# A nanobody against a DUF5666 domain-containing protein

The target is a DUF5666 domain-containing protein from Hyphomicrobiales.

Target sequence: MTRHVLAALAALTAVAAATPSQAADRVRRECDASGVADISMSARWEKRGDRRKFSTEFEAAPGGAFSEGDRIVIRVEGVNVGGVRLETVLGGDLVGDLNLDTRPQEDAKPFPSDFPAVGRGARVEVLRRGEAVLSCKLR

Starting nanobody, numbered sequentially along the chain: QVQLVESGGALVQPGGSLRLSCAASGFISDVRRRRWYRQAPGKEREWVAGMRRITRRKSYEDSVKGRFTISRDDARNTVYLQMNSLKPEDTAVYYCNVKRFGYYWGQGTQVTVSS

Structure prediction before any mutation:
């Protein structure tokens, strides 16, 4: 497993105008919601230095209003920030994960250019066919 | 954030019963689905049973349906797996799981069914 720890930047030249910091402060905000149709969501915003990550996880019970292949859209502060199609996982649940990263790896995608600023209380919504089915506010 | 501790695994004879416990702590465990998995030696981990938080709907892998029952004690934030009519094929380490920006697993509890 590759560690994500930045190498110490102690190798700066003697003429550097600024001393490197040990680490940038990390901001993490999260929220969760559940619905009566046996659905749930979680969202997480992270920022550390220049690196930003945003994740939304959505799950639905099978046999209800949702089916494999259904598209959900994630909206942050009124802005559509991406969509995913639901996939069936072991146990039969339907899941859809949206992962945004300024340095995408594997299944992550880059941020859309109009991704809104995220402060405390930012609203995250999951939409199906244009209708919000779950919402929570990042804390 | 989430801490999961399984207990109750033991050595039992075929036909016997055991009850496993998964104690969960942490703020978010009450709003998330809980699942039981198991892993036999040399095999991939497989899903066994789950329960939804809101509806408390229960679901089971076909080979355990009718023999295993999942239940929850909200006051103790604990999920149980009652295992009846145990078979040698049920021998495995049993894990409790929750998914929230990754998978969180307990350490597992060994169940051995041997004649």

All structures and binding outcomes here are computational predictions, and none has been measured.

## CDR2 and CDR1 against the acidic strands

We begin with R52L in the binder's CDR2, which is predicted to weaken binding. R52 forms salt bridges with target D38 and D93, hydrogen-bonds to the D38 backbone and rests against A61. Leucine can pair with neither acid, a likely reason the variant cannot be placed reliably. The starting design remains the parent, our best so far.

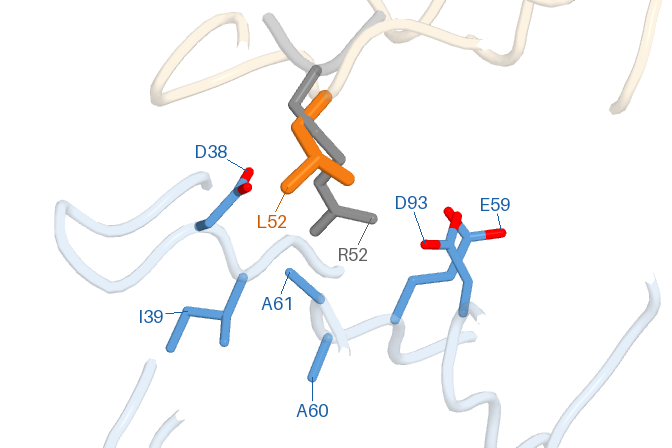
R52L, laid onto the parent's pose near target D38, A61 and D93, with the old side chain gray, the new one orange and target residues blue. Only one of the repeated predictions is pictured each time, with dashes for its possible hydrogen bonds; the description keeps to bonds found in a majority of the models.

Round two, R33I/I54K/K99R, is expected to make little difference. I33 gives up salt bridges to target E59 and D93, and K54 only grazes target S34. In CDR3, R99 keeps its bridge to target D97 and switches the other from E57 to E59. Gains and losses may cancel, and we keep the parent.

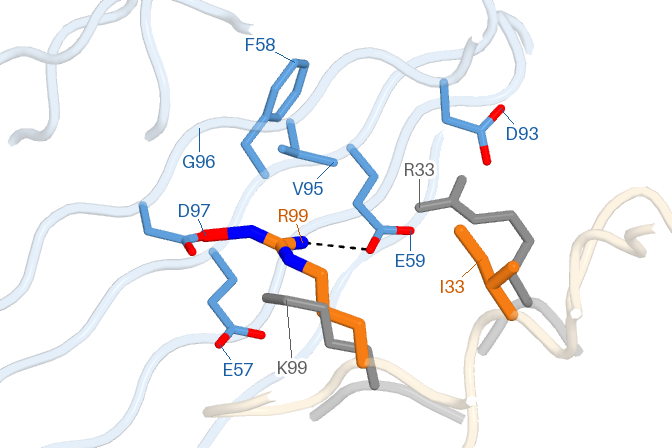
K99R and R33I, with target E57, E59, D93 and D97.

R33K alone is predicted to strengthen binding greatly. Lysine retains the bridge to target D93 but not E59. Nearby in CDR1, S29 gains a hydrogen bond to target D32 and V31 meets target A33, although CDR2 loses some contacts. Position 33 apparently need not reach both acids. This becomes the parent.

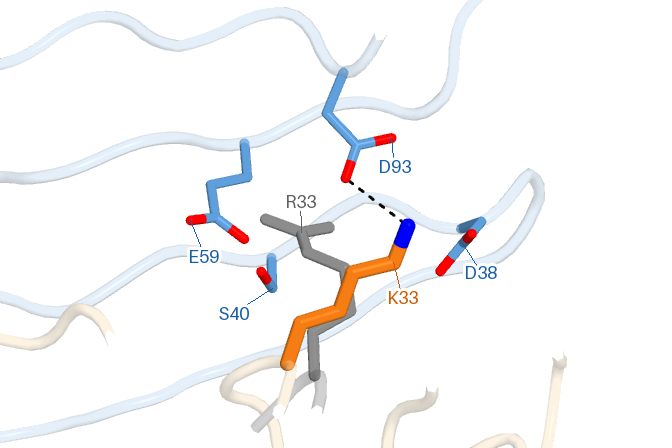
R33K, with target D38, S40, E59 and D93.

## The loop edges near target D32 and D38

Next comes T55S, which is expected to hurt badly. Neither side chain holds a steady contact from this CDR2 position, yet the binder shifts and its S29 and V31 lose target D32. The local contacts do not explain why removing one methyl group does this. We set it aside.

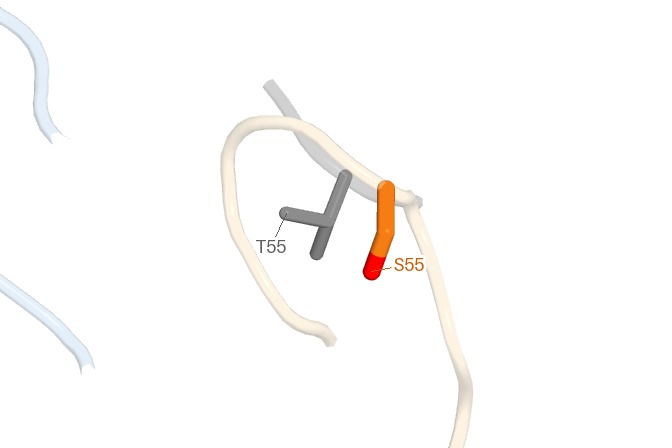
T55S, with the old binder laid onto the new pose and no target residue close enough to draw.

For R32L/T55S, the prediction is again much weaker binding. The parent's R32 hydrogen-bonds to target S40 and S42 and pairs with E57 and E59. Leucine can do none of that, and no dependable pose emerges. Since T55S is costly alone, we cannot single out L32. The parent stays.

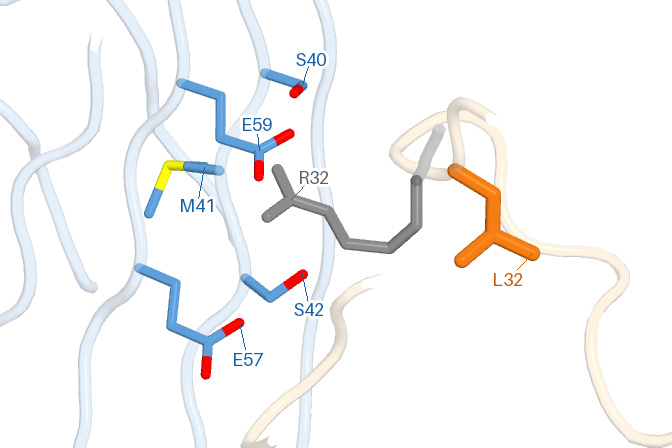
R32L, with target S40, M41, S42, E57 and E59.

In round six, D30K is expected to hurt. The binder's D30 has no steady partner, and lysine merely brushes target D32, while S29 and V31 lose their hold on that residue. A positive charge near an acid does not guarantee a salt bridge, and this one is not kept.

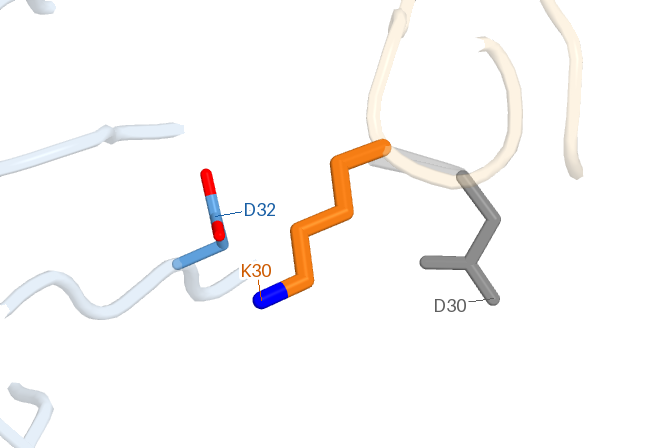
D30K beside target D32.

Combining them as D30K/R32L/T55S is also predicted to weaken binding. K30 finds no lasting partner, L32 replaces arginine's polar network with packing against target S40, and S55 hydrogen-bonds to target D38. Once more, S29 and V31 let go of target D32, a loss that may matter in this parent, which we retain.

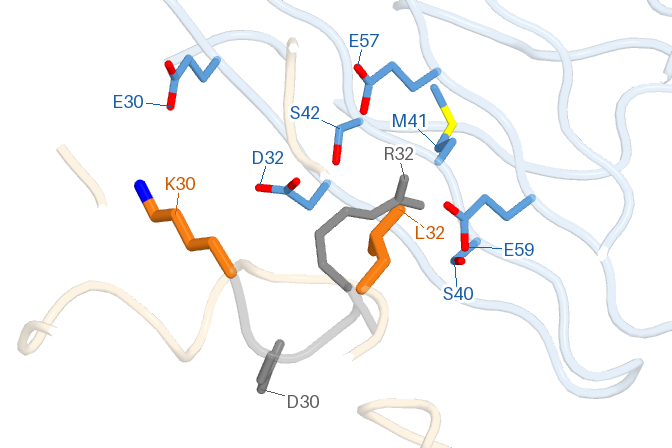
R32L and D30K, with target D32, S40, S42, E57 and E59.

## The three loops across the target's sheet

S29G/R100L/Y103F is expected to hurt severely. Glycine removes the side chain that S29 offers target D32, and leucine removes R100's salt bridges to target E30 and D32. Y103 has only a glancing contact with target V89. The variant has no trustworthy pose and is dropped. Lost charge pairing is a plausible cause, though not isolated.

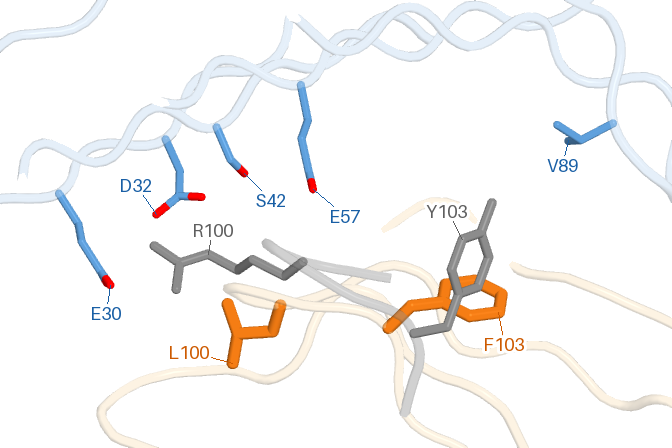
R100L and Y103F, laid onto the parent's pose, with target E30, D32 and V89.

Round nine brings R32L/K33S/I54A, predicted to strengthen binding. L32 has no steady contact, S33 trades the bridge to target D93 for a hydrogen bond to E59, and A54 sits against target D38. The binder shifts: S29 leaves target D32, R53 pairs with it, and R52 regains target A61 and D93. Smaller side chains may let these CDR2 arginines settle in. All three substitutions carry forward.

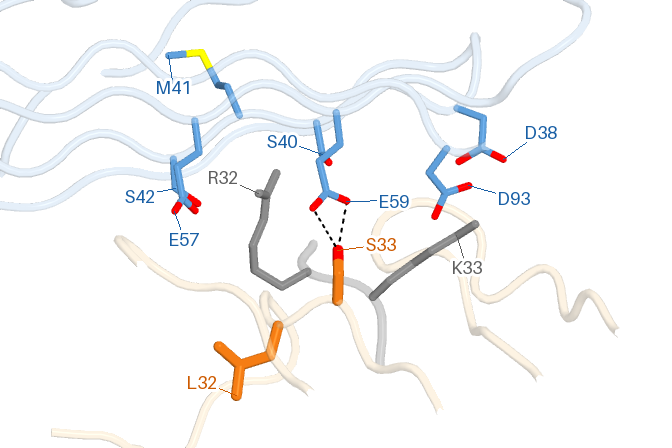
R32L and K33S, with target S40, S42, E57, E59 and D93.

Against this new parent, R52K/R100S is predicted to weaken binding sharply. R52 bridges target D38 and D93, while R100 bridges E30 and D32 and hydrogen-bonds to S42. Lysine preserves the charge but lacks arginine's broad, forked tip, and serine has neither charge nor reach. Either could explain the lack of a reliable pose, and neither is kept.

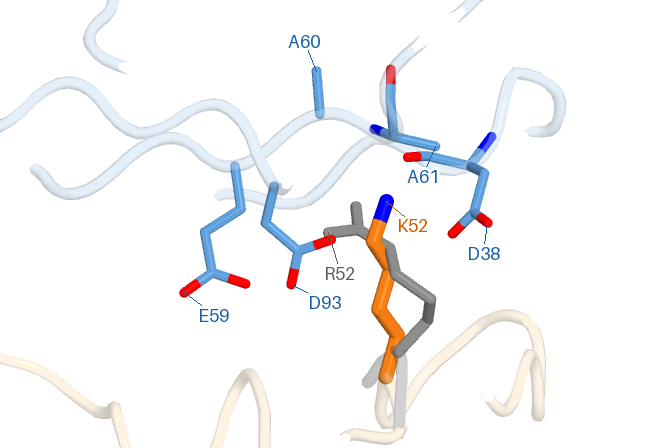
R52K, laid onto the parent's pose, with target D38, A61 and D93.

D30V/T55S is expected to help. Valine packs against target D32, where aspartate made no steady contact, and removes a negative charge near that acid. S55 preserves threonine's contacts with target D38 and adds a backbone hydrogen bond. T55S fared poorly earlier, so its effect seems to depend on its surroundings. The pair enters the parent.

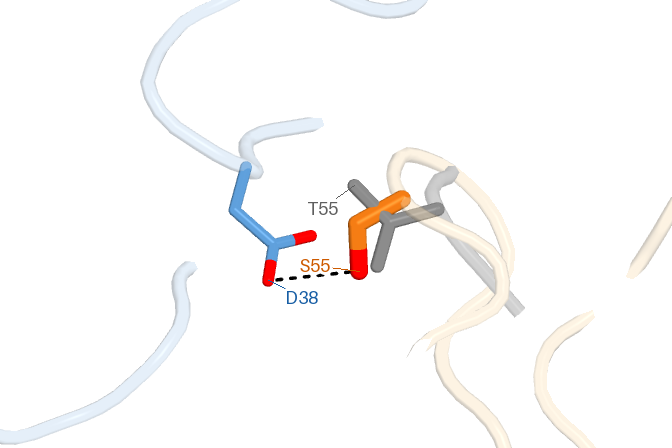
T55S beside target D38.

## Around target E57 and E59

With R35Y, binding is predicted to weaken greatly. The binder's R35 spans target E59 and D93 with salt bridges. Tyrosine finds no steady partner, and the nanobody docks differently, suggesting that this arginine anchors the orientation. We keep R35.

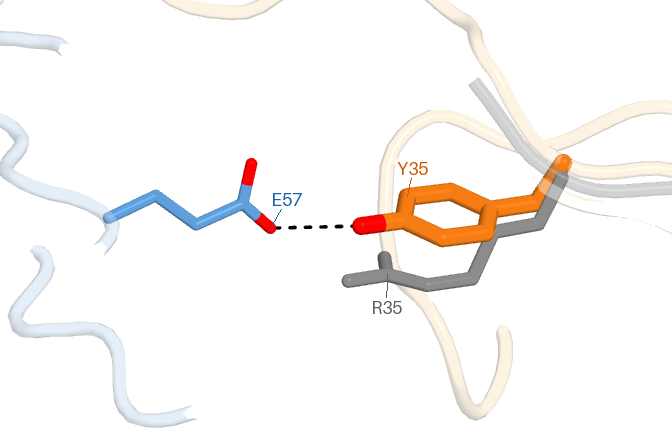
R35Y near target E57, with the old binder laid onto the new pose.

K99Y, too, is expected to hurt a great deal. Salt bridges to target E57 and D97 give way to packing on V95. The pose shifts, and binder V30 and S33 lose their contacts. A ring seems a poor replacement for a positive charge between two acids, so lysine stays.

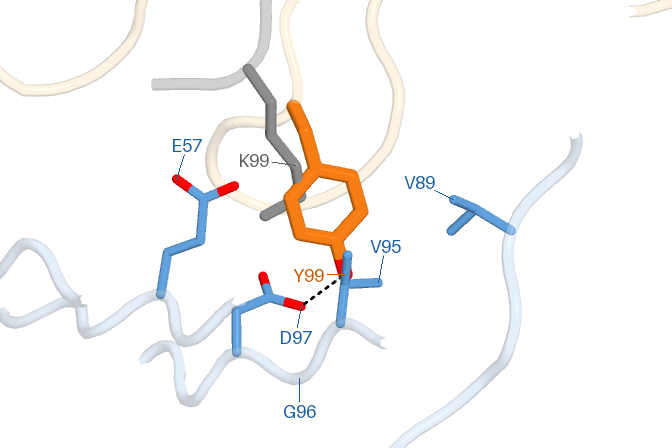
K99Y, with target E57, V95 and D97.

Round fourteen tests K58T/K99Y/R100Y and predicts much weaker binding. Binder position 58 has no steady contact either way. Y99 hydrogen-bonds to target D97 and Y100 to target E30, but both positions lose their salt bridges, and binder G102 loses its backbone bond to target E57. Neutral hydrogen bonds apparently do not compensate, and the parent stands.

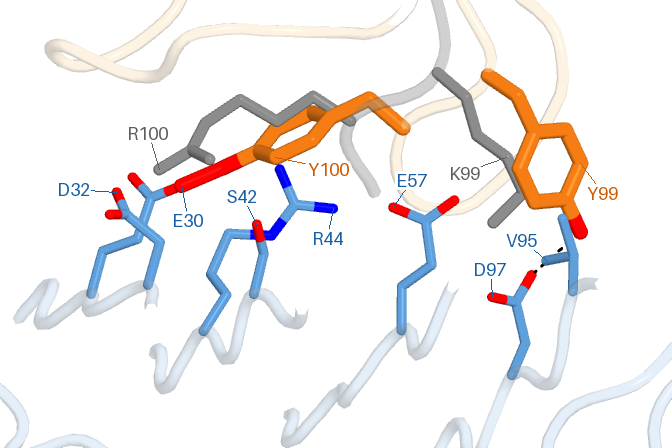
K99Y and R100Y, with target E30, D32, E57 and D97.

V30R/K99R is predicted to leave binding about the same. R30 pairs with target E30 and D32, while R99 bridges E57, E59 and D97 and reaches the backbone of F58 and G96. The contacts do not explain why these additions bring no gain. As in round two, arginine looks tolerable at 99, but the parent is unchanged.

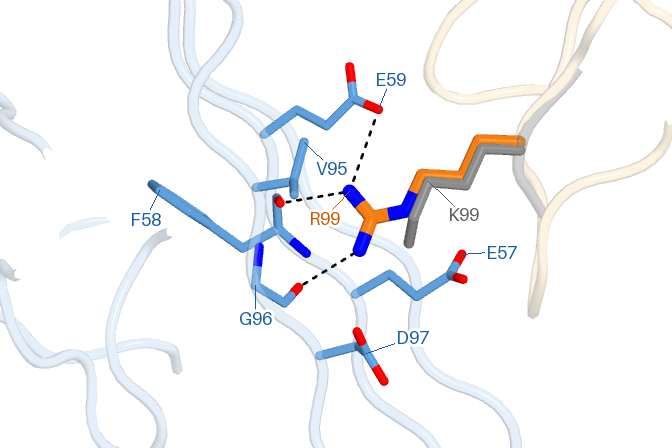
K99R, with target E57, F58, E59, G96 and D97.

A large loss of binding is predicted for V30F/R35Y/R53L. R35's bridges disappear, as does R53's bridge to target D32. In a different pose, F30 lies against target R44 and S55, and L53 against target S42. R35Y alone is expected to hurt greatly, so we learn little about its companions and keep none of them.

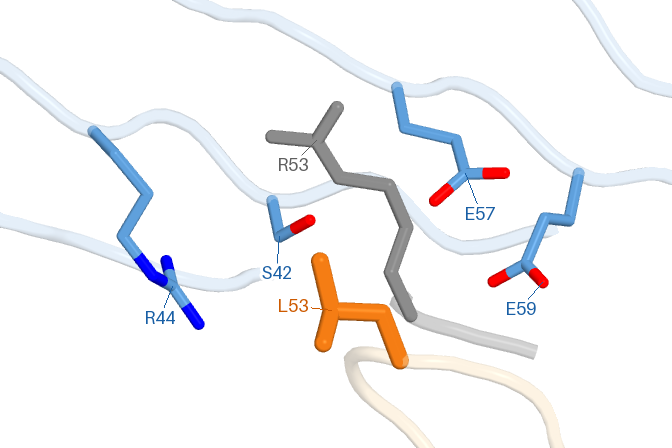
R53L, with target S42, R44, E57 and E59 and the old binder laid onto the new pose.

G102E in CDR3 is expected to hurt. Glutamate gains a salt bridge to target R44, but glycine's backbone hydrogen bond to target E57 goes, along with R100's bond to target S42. The loop may need glycine's flexibility, or the new acid may sit too near E57. Glycine stays.

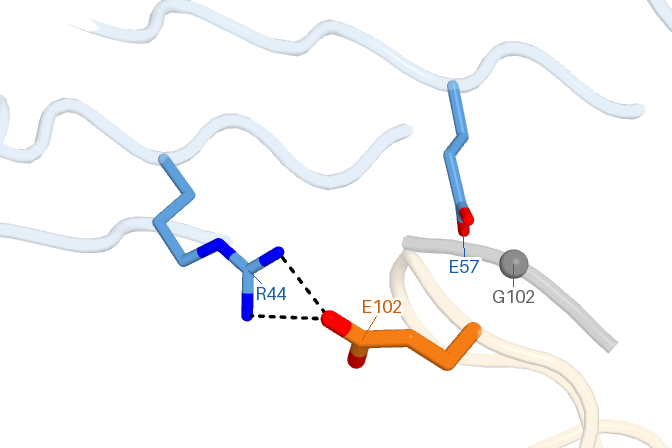
G102E, with target R44 and E57.

R53E/S55N/K99Q is predicted to weaken binding substantially. E53 loses arginine's contacts with target D32, S40 and S42. N55 retains just a hydrogen bond to target D38, and Q99 only skims the acids that lysine paired with. Reversing one positive charge and removing another probably suits this acidic face poorly, so the parent remains.

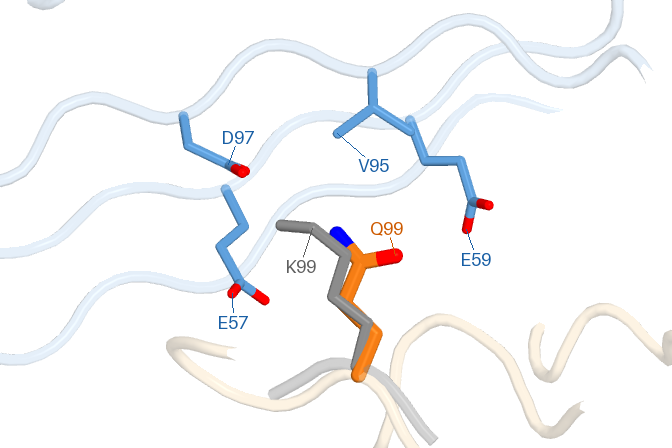
K99Q, with target E57, E59, V95 and D97.

## The interface as a whole

The best design comes from round eleven and carries D30V/R32L/R33S/I54A/T55S relative to the start. It is predicted to bind far more strongly, with a confidently modelled interface.

Final sequence: QVQLVESGGALVQPGGSLRLSCAASGFISVVLSRRWYRQAPGKEREWVAGMRRASRRKSYEDSVKGRFTISRDDARNTVYLQMNSLKPEDTAVYYCNVKRFGYYWGQGTQVTVSS

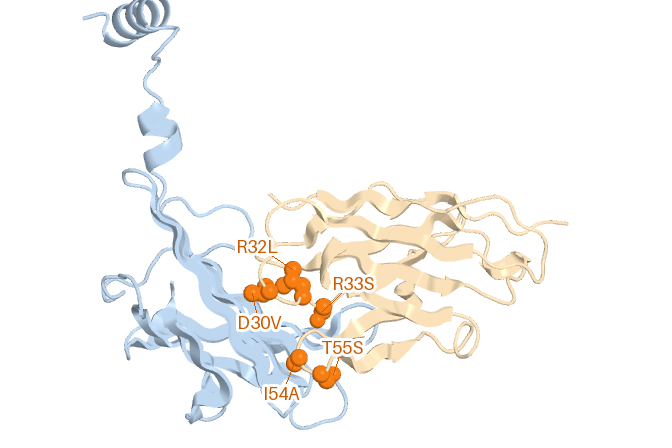
The final complex, with the target pale blue, the binder pale orange and side chains that differ from the start as orange spheres.

The predictions favor positive side chains placed where they pair with the target's acids. Binder R35 bridges E59 and D93, R52 bridges D38 and D93, and K99 bridges E57 and D97. These have support from single substitutions, and arginine also appears acceptable at 99. Binder R53, facing D32, and R100, facing E30 and D32, look valuable too, though they change only alongside other positions.

Around these charges, the favored design uses compact residues: V30 against target D32, S33 bonded to target E59, and A54 and S55 at target D38, all gained in combinations. Binder G102 keeps a backbone bond to target E57. Untested by substitution, binder F101 lies across target S42, A43, R44, S55 and E57, while framework Y37 and W47 meet the target loop at L90.

The predictions argue against replacing the anchoring charges with aromatic or other neutral side chains, and against an acid at binder position 102. Nor do they reward positive charge everywhere: the favored design gives up arginines at 32 and 33, and no variant with lysine or arginine at 30 improves on its parent.